Side-chain swaps in a nanobody against a bacterial endopeptidase

The target is a neutral endopeptidase from Bradyrhizobium, possibly just one domain of it. The site is a helix face with neighboring strands and a loop. All structures and binding changes here are computational predictions, not measurements.

Target sequence: MSDPVSTIFEKASVKQGTEMTEAILSIDAFIEGNNQRAPLQIIVFAPERTDQSEYACLVRAPSLLGPDKLIYGIDQEQAKSLAIGFVKRLLKDKRLVDGSGKALKF

Starting nanobody: QVQLVETGGGLVQPGGSLKLSCAASGSLLSLNLVGWYRQAPGKQRELVATMTSDGDINSEDSVKGRFTISRDNAKNTVYLQMNSLKPEDTAVYYCNAATYLDDQRNYWGQGTQVTVSS

This is the structural model for those sequences.
């Protein structure tokens, strides 16, 4: 039996840029459970200087976090590495799928 | 709280090698990122190499191919193997561990001096 409604989204993607001022990670996918799929959107923005001594990446994941969260580092590379690790932790117990229900890995 | 202690620094000739060690008093596996930084006299501290808990490595361009970061989880120790050393590598080398899990975001060692000189 086919589902009466099927929502098609792009599968999760990882983008990495050295000079991006917007996003360094973008996930557009679904979390699957209880025979249902809930939409998931995660964006990690490029590190921005917070003060003379620190950088921060904004992590946006409304369905998992509600408000945006800042992840700090002493330099751009530390902030990026910690922010990506934070997203991996948010997703560690979750089954990610694309619009067809095929499993995705992050 | 985590305490970090560096060893292995010293005086070497250009082209020589050193291996730095960073022993942790707390579990390094509970920290999200470990790494090495260095500071030469009169300069800002700079990244040398980092490793995530997943094993992903990032290194400064000037040390790629010459320096290798590694860890031994059983010994709770992070290493920096430094080969083909040059006078511009002269600096105090600091071990760093970072986390997003608590208010103490960074832990630092006291540093170990590396001097590359004829």
């Amino acid at each position: 039996m086919s589902d009466p409604v099927s929502t098609i989204f792009e599968k999760a993607s990882v983008k990495q840029g050295t000079e991006m001022t917007e996003a360094i990670l973008s996930i557009d996918a679904f979390i699957e459970g209880n025979n249902q799929r809930a939409p998931l959107q995660i964006i990690v923005f490029a590190p921005e200087r917070t003060d003379q001594s620190e950088y921060a990446c904004l992590v946006r994941a409304p369905s998992l976090l509600g408000p945006d969260k800042l992840i700090y580092g002493i330099d751009q590379e530390q902030a990026k590495s910690l922010a990506i690790g934070f997203v991996k932790r948010l997703l560690k117990d979750k089954r990610l799928v694309d619009g067809s229900g095929k499993a995705l890995k992050f | 709280q985590v305490q970090l202690v560096e060893t292995g620094g010293g005086l070497v000739q250009p082209g020589g090698s050193l291996k730095l060690s960073c022993a942790a008093s707390g579990s390094l596996l509970s920290l999200n990122l470990v790494g090495w930084y260095r500071q030469a006299p009169g300069k800002q501290r700079e990244l040398v190499a980092t490793m995530t808990s997943d094993g992903d490595i990032n290194s400064e361009d000037s040390v790629k191919g010459r320096f290798t970061i590694s860890r031994d989880n059983a010994k709770n120790t992070v290493y920096l193997q430094m080969n083909s050393l040059k006078p511009e590598d002269t600096a105090v080398y600091y071990c760093n561990a970072a986390t997003y899990l608590d208010d103490q975001r960074n832990y630092w060692g006291q540093g170990t001096q590396v001097t590359v000189s004829s």

Numbering runs sequentially along each chain, not by an antibody scheme. Residues belong to the binder unless marked as the target's.

At the start, L33, A98 and Y100 gather around target L82, while N96 and N106 hydrogen-bond to target Q78. D54 and D56 pair with target K88, and R105 with target E54. Framework residues Y37 and W108 rest against target I74. Each design is built on the baseline, the best sequence so far, and compared with it.

Under T52Y+R105F, predicted binding is severely impaired. T52 in CDR2 has no steady contact, while R105 in CDR3 forms its salt bridge and lies against target Y72. The variant has no reliable pose, and either the added bulk or the missing charge could be responsible.

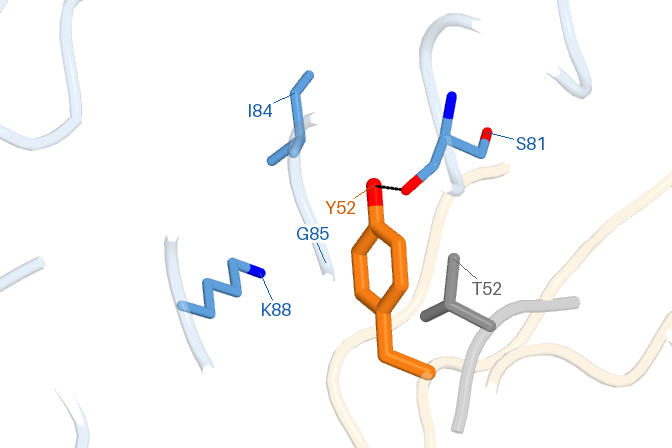
T52Y near target S81, I84, G85 and K88, with the old side chain gray, the new one orange and target residues blue. Throughout, dashed lines are the polar contacts of just the one model drawn; some don't hold up in repeat predictions, and the text doesn't count them.

As a result of N32I+Y100M, much predicted affinity is lost. N32 in CDR1 only grazes target L82, but Y100 in CDR3 nestles among target I71, L82, G85, F86 and R89. No convincing complex emerges. Flexible methionine may replace that broad ring poorly, though the swaps cannot be separated.

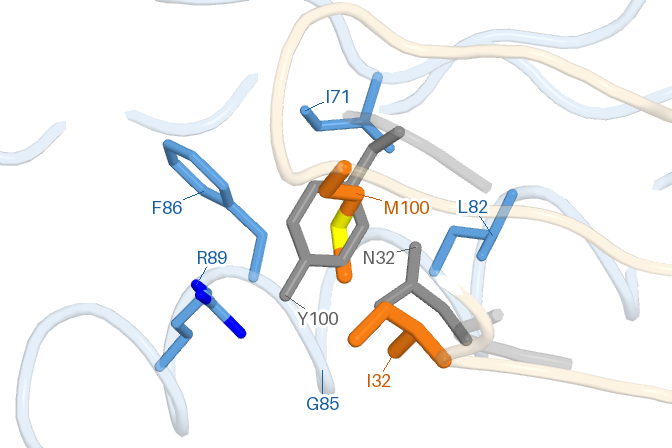
N32I+Y100M with target I71, L82, G85, F86 and R89.

The L101E variant is predicted to be better able to bind the target. In CDR3, leucine merely brushes target R89, whereas glutamate forms a salt bridge with it. An acid plausibly suits this positively charged edge of the site. L101E enters the baseline.

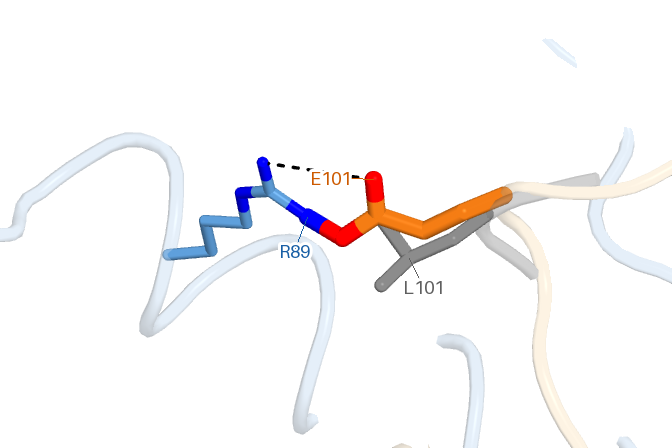
L101E beside target R89.

Versus the baseline, Y100L+N106D is predicted to be much the weaker binder. It removes the aromatic ring and puts a charge where CDR3's N106 hydrogen-bonds to target Q78. With no dependable pose, we cannot tell which matters more.

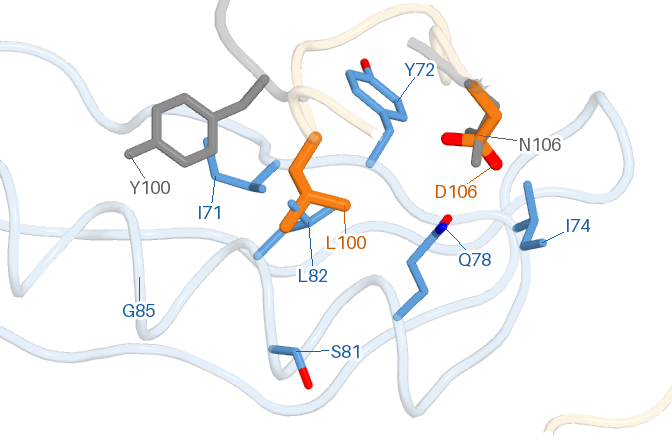
Y100L+N106D, laid onto the baseline's pose, near target I71, Q78 and L82.

The Y100N change badly hurts predicted binding and leaves the pose uncertain. This design isolates position 100. Small, polar asparagine probably cannot cover the hydrophobic surface that tyrosine finds on target I71, L82 and F86.

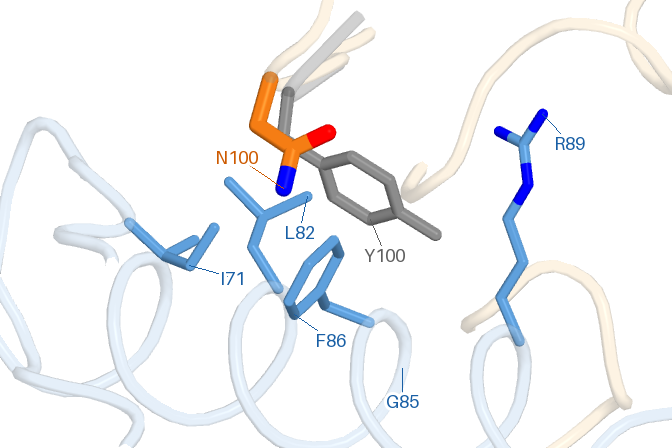
Y100N, laid onto the baseline's pose, near target I71, L82 and F86.

With N58G+A98W, modelled binding is greatly impaired. N58 in CDR2 hydrogen-bonds to target E77, which a glycine cannot do without a side chain. A98 in CDR3 fits against target Q78 and L82, where tryptophan may be too large. No trustworthy pose is available to check either idea.

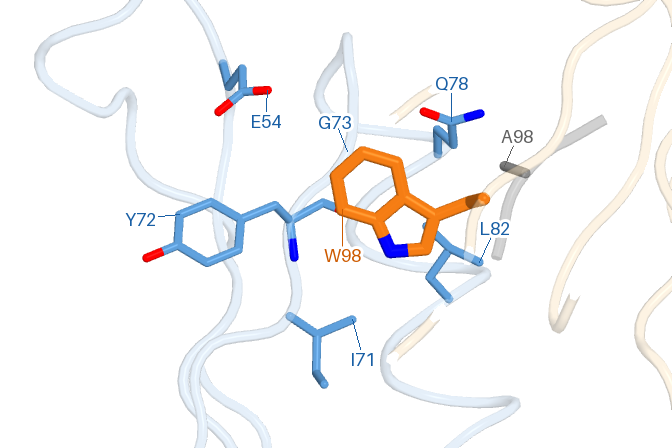
A98W among target I71, Y72, Q78 and L82.

Following D54Y+N96I, predicted affinity falls steeply. The swaps remove CDR2's D54 salt bridge to target K88 and CDR3's N96 hydrogen bond to target Q78. The variant finds no credible pose, perhaps because polar target groups lose their partners.

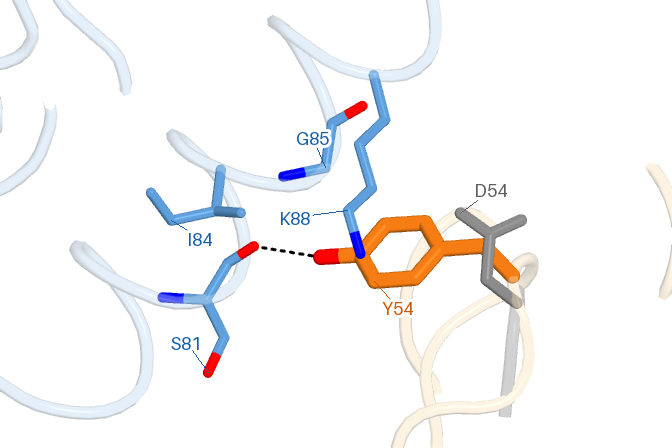
D54Y near target S81, I84, G85 and K88.

The T50D variant is expected to be about as able to bind as the baseline. Either side chain at this CDR2 position just skims target S81. The bridge from D54 to target K88 disappears, suggesting it is dispensable. The swap is not kept.

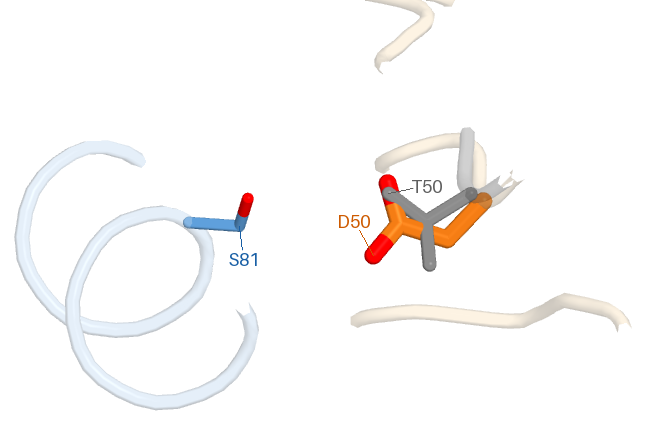
T50D beside target S81.

Against the baseline, Y100W+D102G is predicted to be the stronger binder. Tryptophan keeps all of tyrosine's neighbors and adds a hydrogen bond to the backbone of target L82. Position 102 has no steady contact before or after. Meanwhile E101 switches from target R89 to K69, D54 loses its bridge to target K88, and A98 leaves target Q78. The larger ring is an appealing explanation, but glycine may also help by loosening CDR3. Both swaps join the baseline.

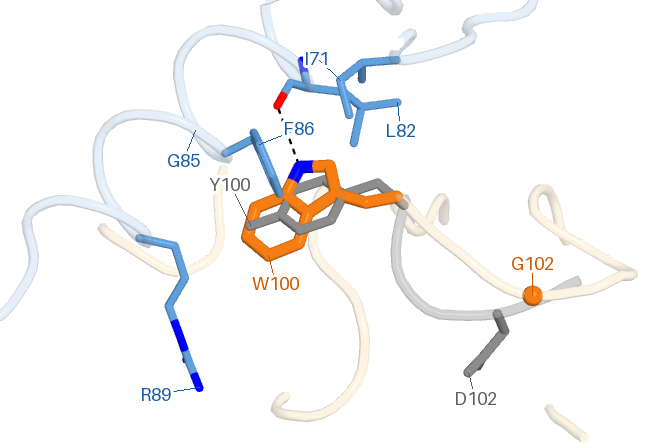
Y100W+D102G with target I71, L82, G85, F86 and R89.

The V34M+Q104F change does serious harm to predicted binding. Neither position, in CDR1 and CDR3 respectively, steadily touches the target before or after. Yet E101 loses its bridge to target K69, hinting at an indirect effect.

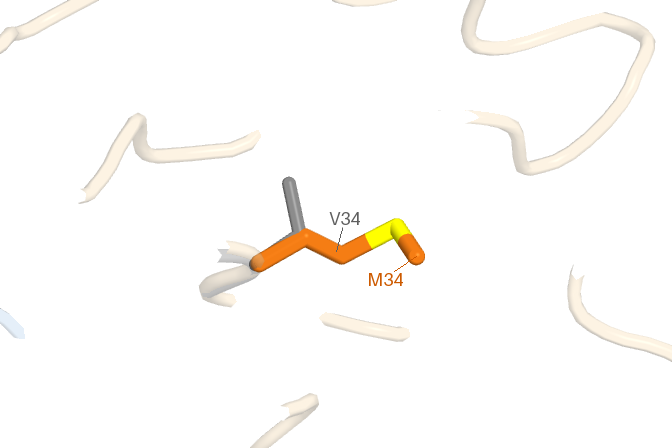
V34M, with no target residue close enough to draw.

Under Q104F alone, predicted binding is severely impaired. The phenylalanine gains no lasting contact, and the bridge from E101 to target K69 again vanishes. This swap therefore suffices for a large loss, possibly by changing how CDR3 sits.

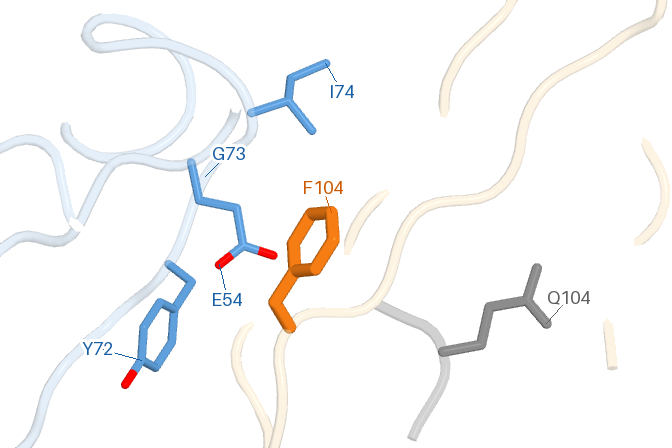
Q104F near target E54, Y72, G73 and I74, with the old binder laid onto the new pose.

As a result of T52S+Q104F, predicted affinity is lost, though less than with Q104F alone. Serine gives up threonine's faint touch on target S81, and F104 still has no partner. The bridge to target K69 survives, so breaking it cannot be the whole cost of Q104F. The contacts leave the rest unexplained.

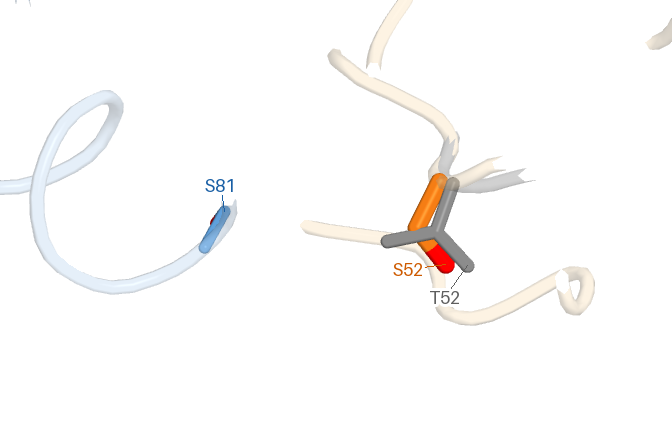
T52S beside target S81.

The L28I+Q104F variant is predicted to be far less able to bind. Neither CDR1's position 28 nor position 104 makes a steady contact in either form. The contacts offer no reason, but the result resembles Q104F alone.

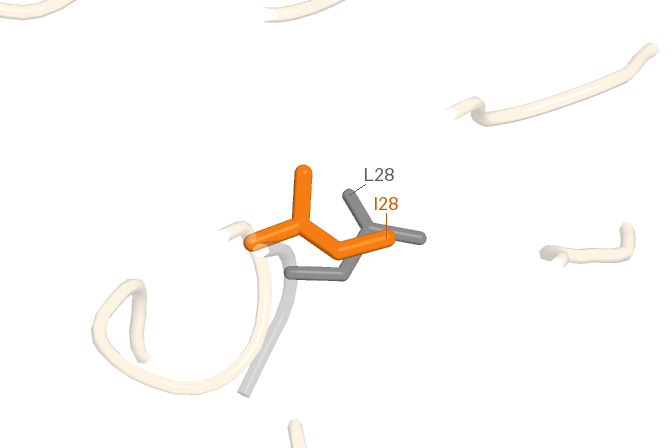
L28I, with no target residue close enough to draw.

Versus the baseline, S53A is predicted to be a roughly equal binder. Neither serine nor alanine at this CDR2 position engages the target, so the hydroxyl seems to matter little in this setting. S53 stays.

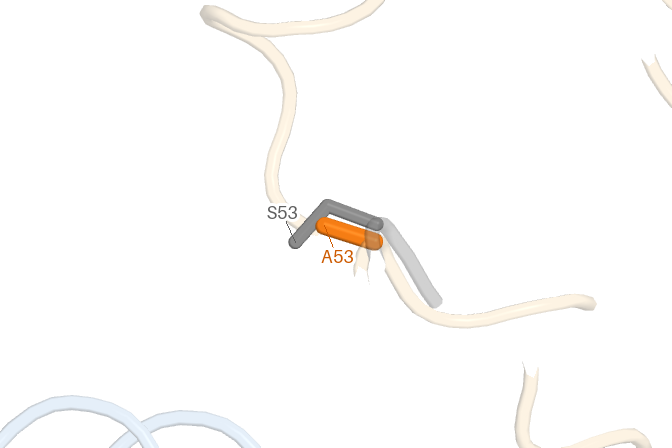
S53A, with no target residue close enough to draw.

The T52S+D54E change helps predicted binding. Serine again withdraws from target S81. D54 only grazes target K88, but the binder's new E54 lies along target G85, K88 and R89 and forms a salt bridge with R89. Glutamate's extra carbon probably supplies the reach, although neither swap is tested alone. Both enter the baseline.

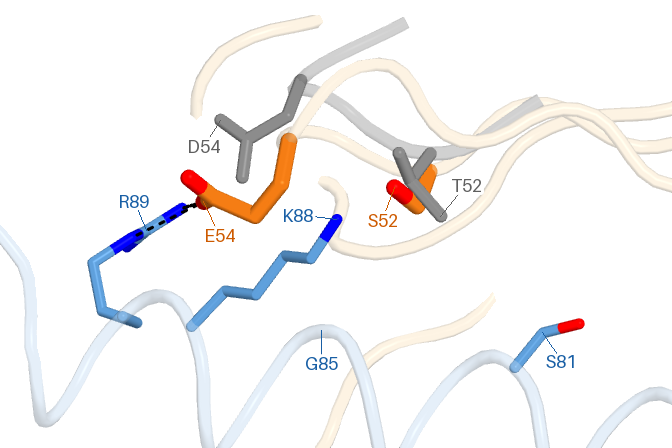
T52S+D54E with target S81, G85, K88 and R89.

With A98Q, modelled binding is greatly impaired, and no reliable pose remains. Alanine sits directly against target L82. Together with the earlier tryptophan design, this suggests a space too tight for a larger side chain.

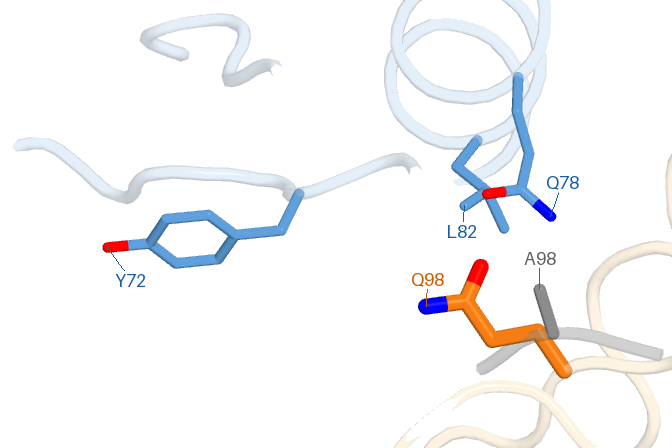
A98Q, laid onto the baseline's pose, near target Y72, Q78 and L82.

Following E54D+W100E, predicted affinity drops sharply. The shortened D54 loses target G85 and R89 and hardly reaches K88. E100 pairs with target R89 and still touches F86, but abandons I71, G85 and L82, backbone hydrogen bond included. A new salt bridge apparently cannot offset these combined losses.

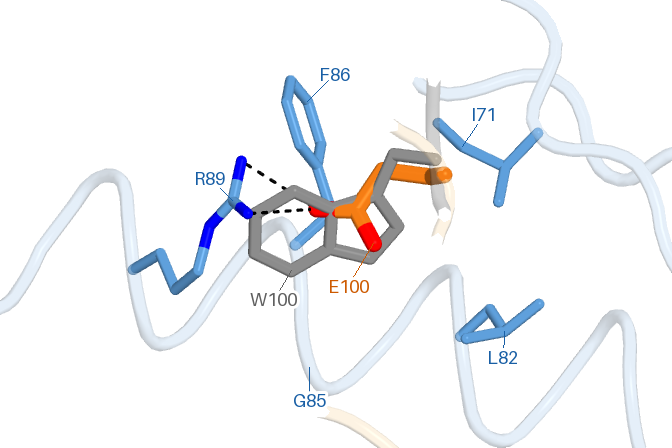
W100E with target I71, L82, G85, F86 and R89.

The L33D+N106R variant is expected to be much less able to bind. L33 in CDR1 covers target Q78, S81 and L82, while N106 touches target I74 and hydrogen-bonds to Q78. Charges in these close-fitting places are probably costly to bury, but the pose is too uncertain to confirm that.

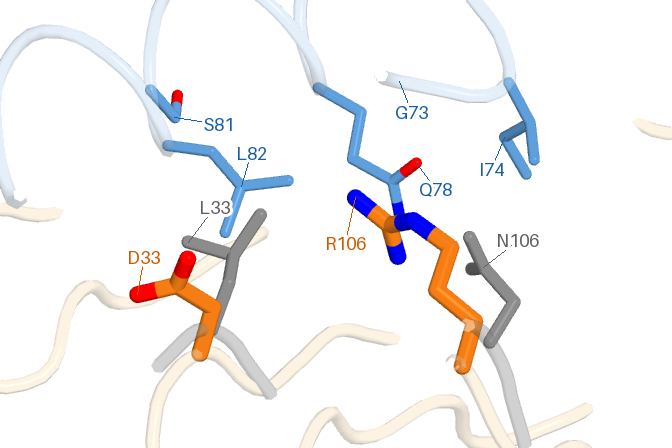
L33D+N106R, laid onto the baseline's pose, near target I74, Q78, S81 and L82.

Against the baseline, S53L+R105G is predicted to be the weaker binder. Leucine forfeits the hydrogen bond that S53 now makes to target R89, and glycine gives up arginine's contacts with target E54 and Y72. The binder's E54 also loses target G85 and its bridge to R89, and E101 loses target K69. New hydrogen bonds from Q104 to the backbone of target L70 and Y72 apparently do not compensate.

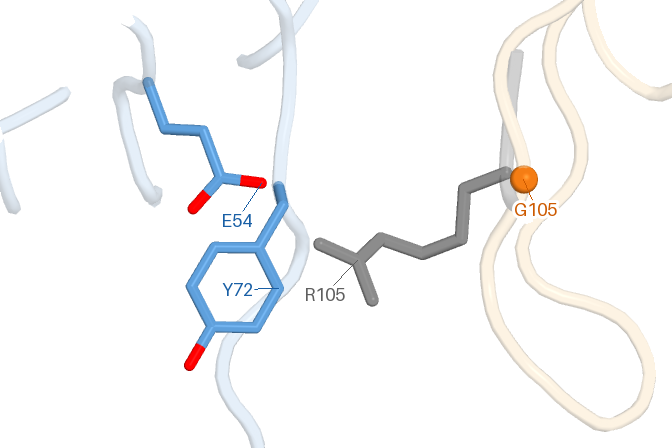
R105G beside target E54 and Y72.

The best design overall carries T52S+D54E+Y100W+L101E+D102G. It has a confidently modelled interface and is predicted to bind far better than the starting nanobody.

Final sequence: QVQLVETGGGLVQPGGSLKLSCAASGSLLSLNLVGWYRQAPGKQRELVATMSSEGDINSEDSVKGRFTISRDNAKNTVYLQMNSLKPEDTAVYYCNAATWEGDQRNYWGQGTQVTVSS

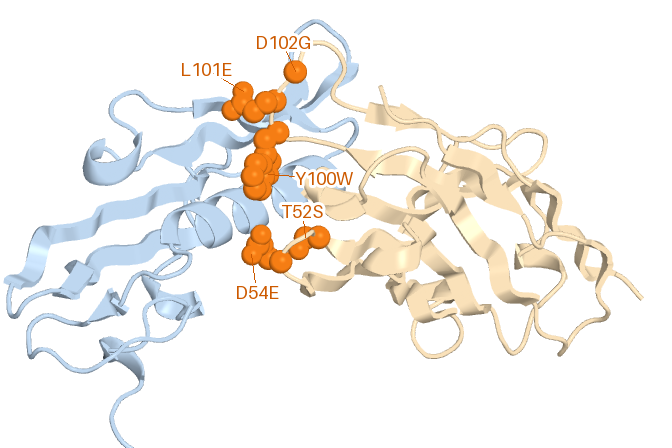
The final complex, with the target pale blue, the binder pale orange and side chains that differ from the start as orange spheres.

For this target, the predictions favor a large aromatic at binder position 100, covering the patch around target I71, L82 and F86, with tryptophan in the best design. Beside it, they favor a small residue at 98 and retaining hydrophobic L33. Around that core, they favor complementary charges: glutamates at 54 and 101 for target R89 and K69, D56 for target K88, and R105 for target E54.

The best design also keeps N96 and N106 for target Q78, N58 for target E77, and Y37 and W108 against target I74. The asparagines are changed only in paired swaps and those two aromatics never, so their individual worth is uncertain. The predictions argue against non-aromatic residues at 100, bulk at 98 and phenylalanine at 104 and, more tentatively, against charges at 33 or 106.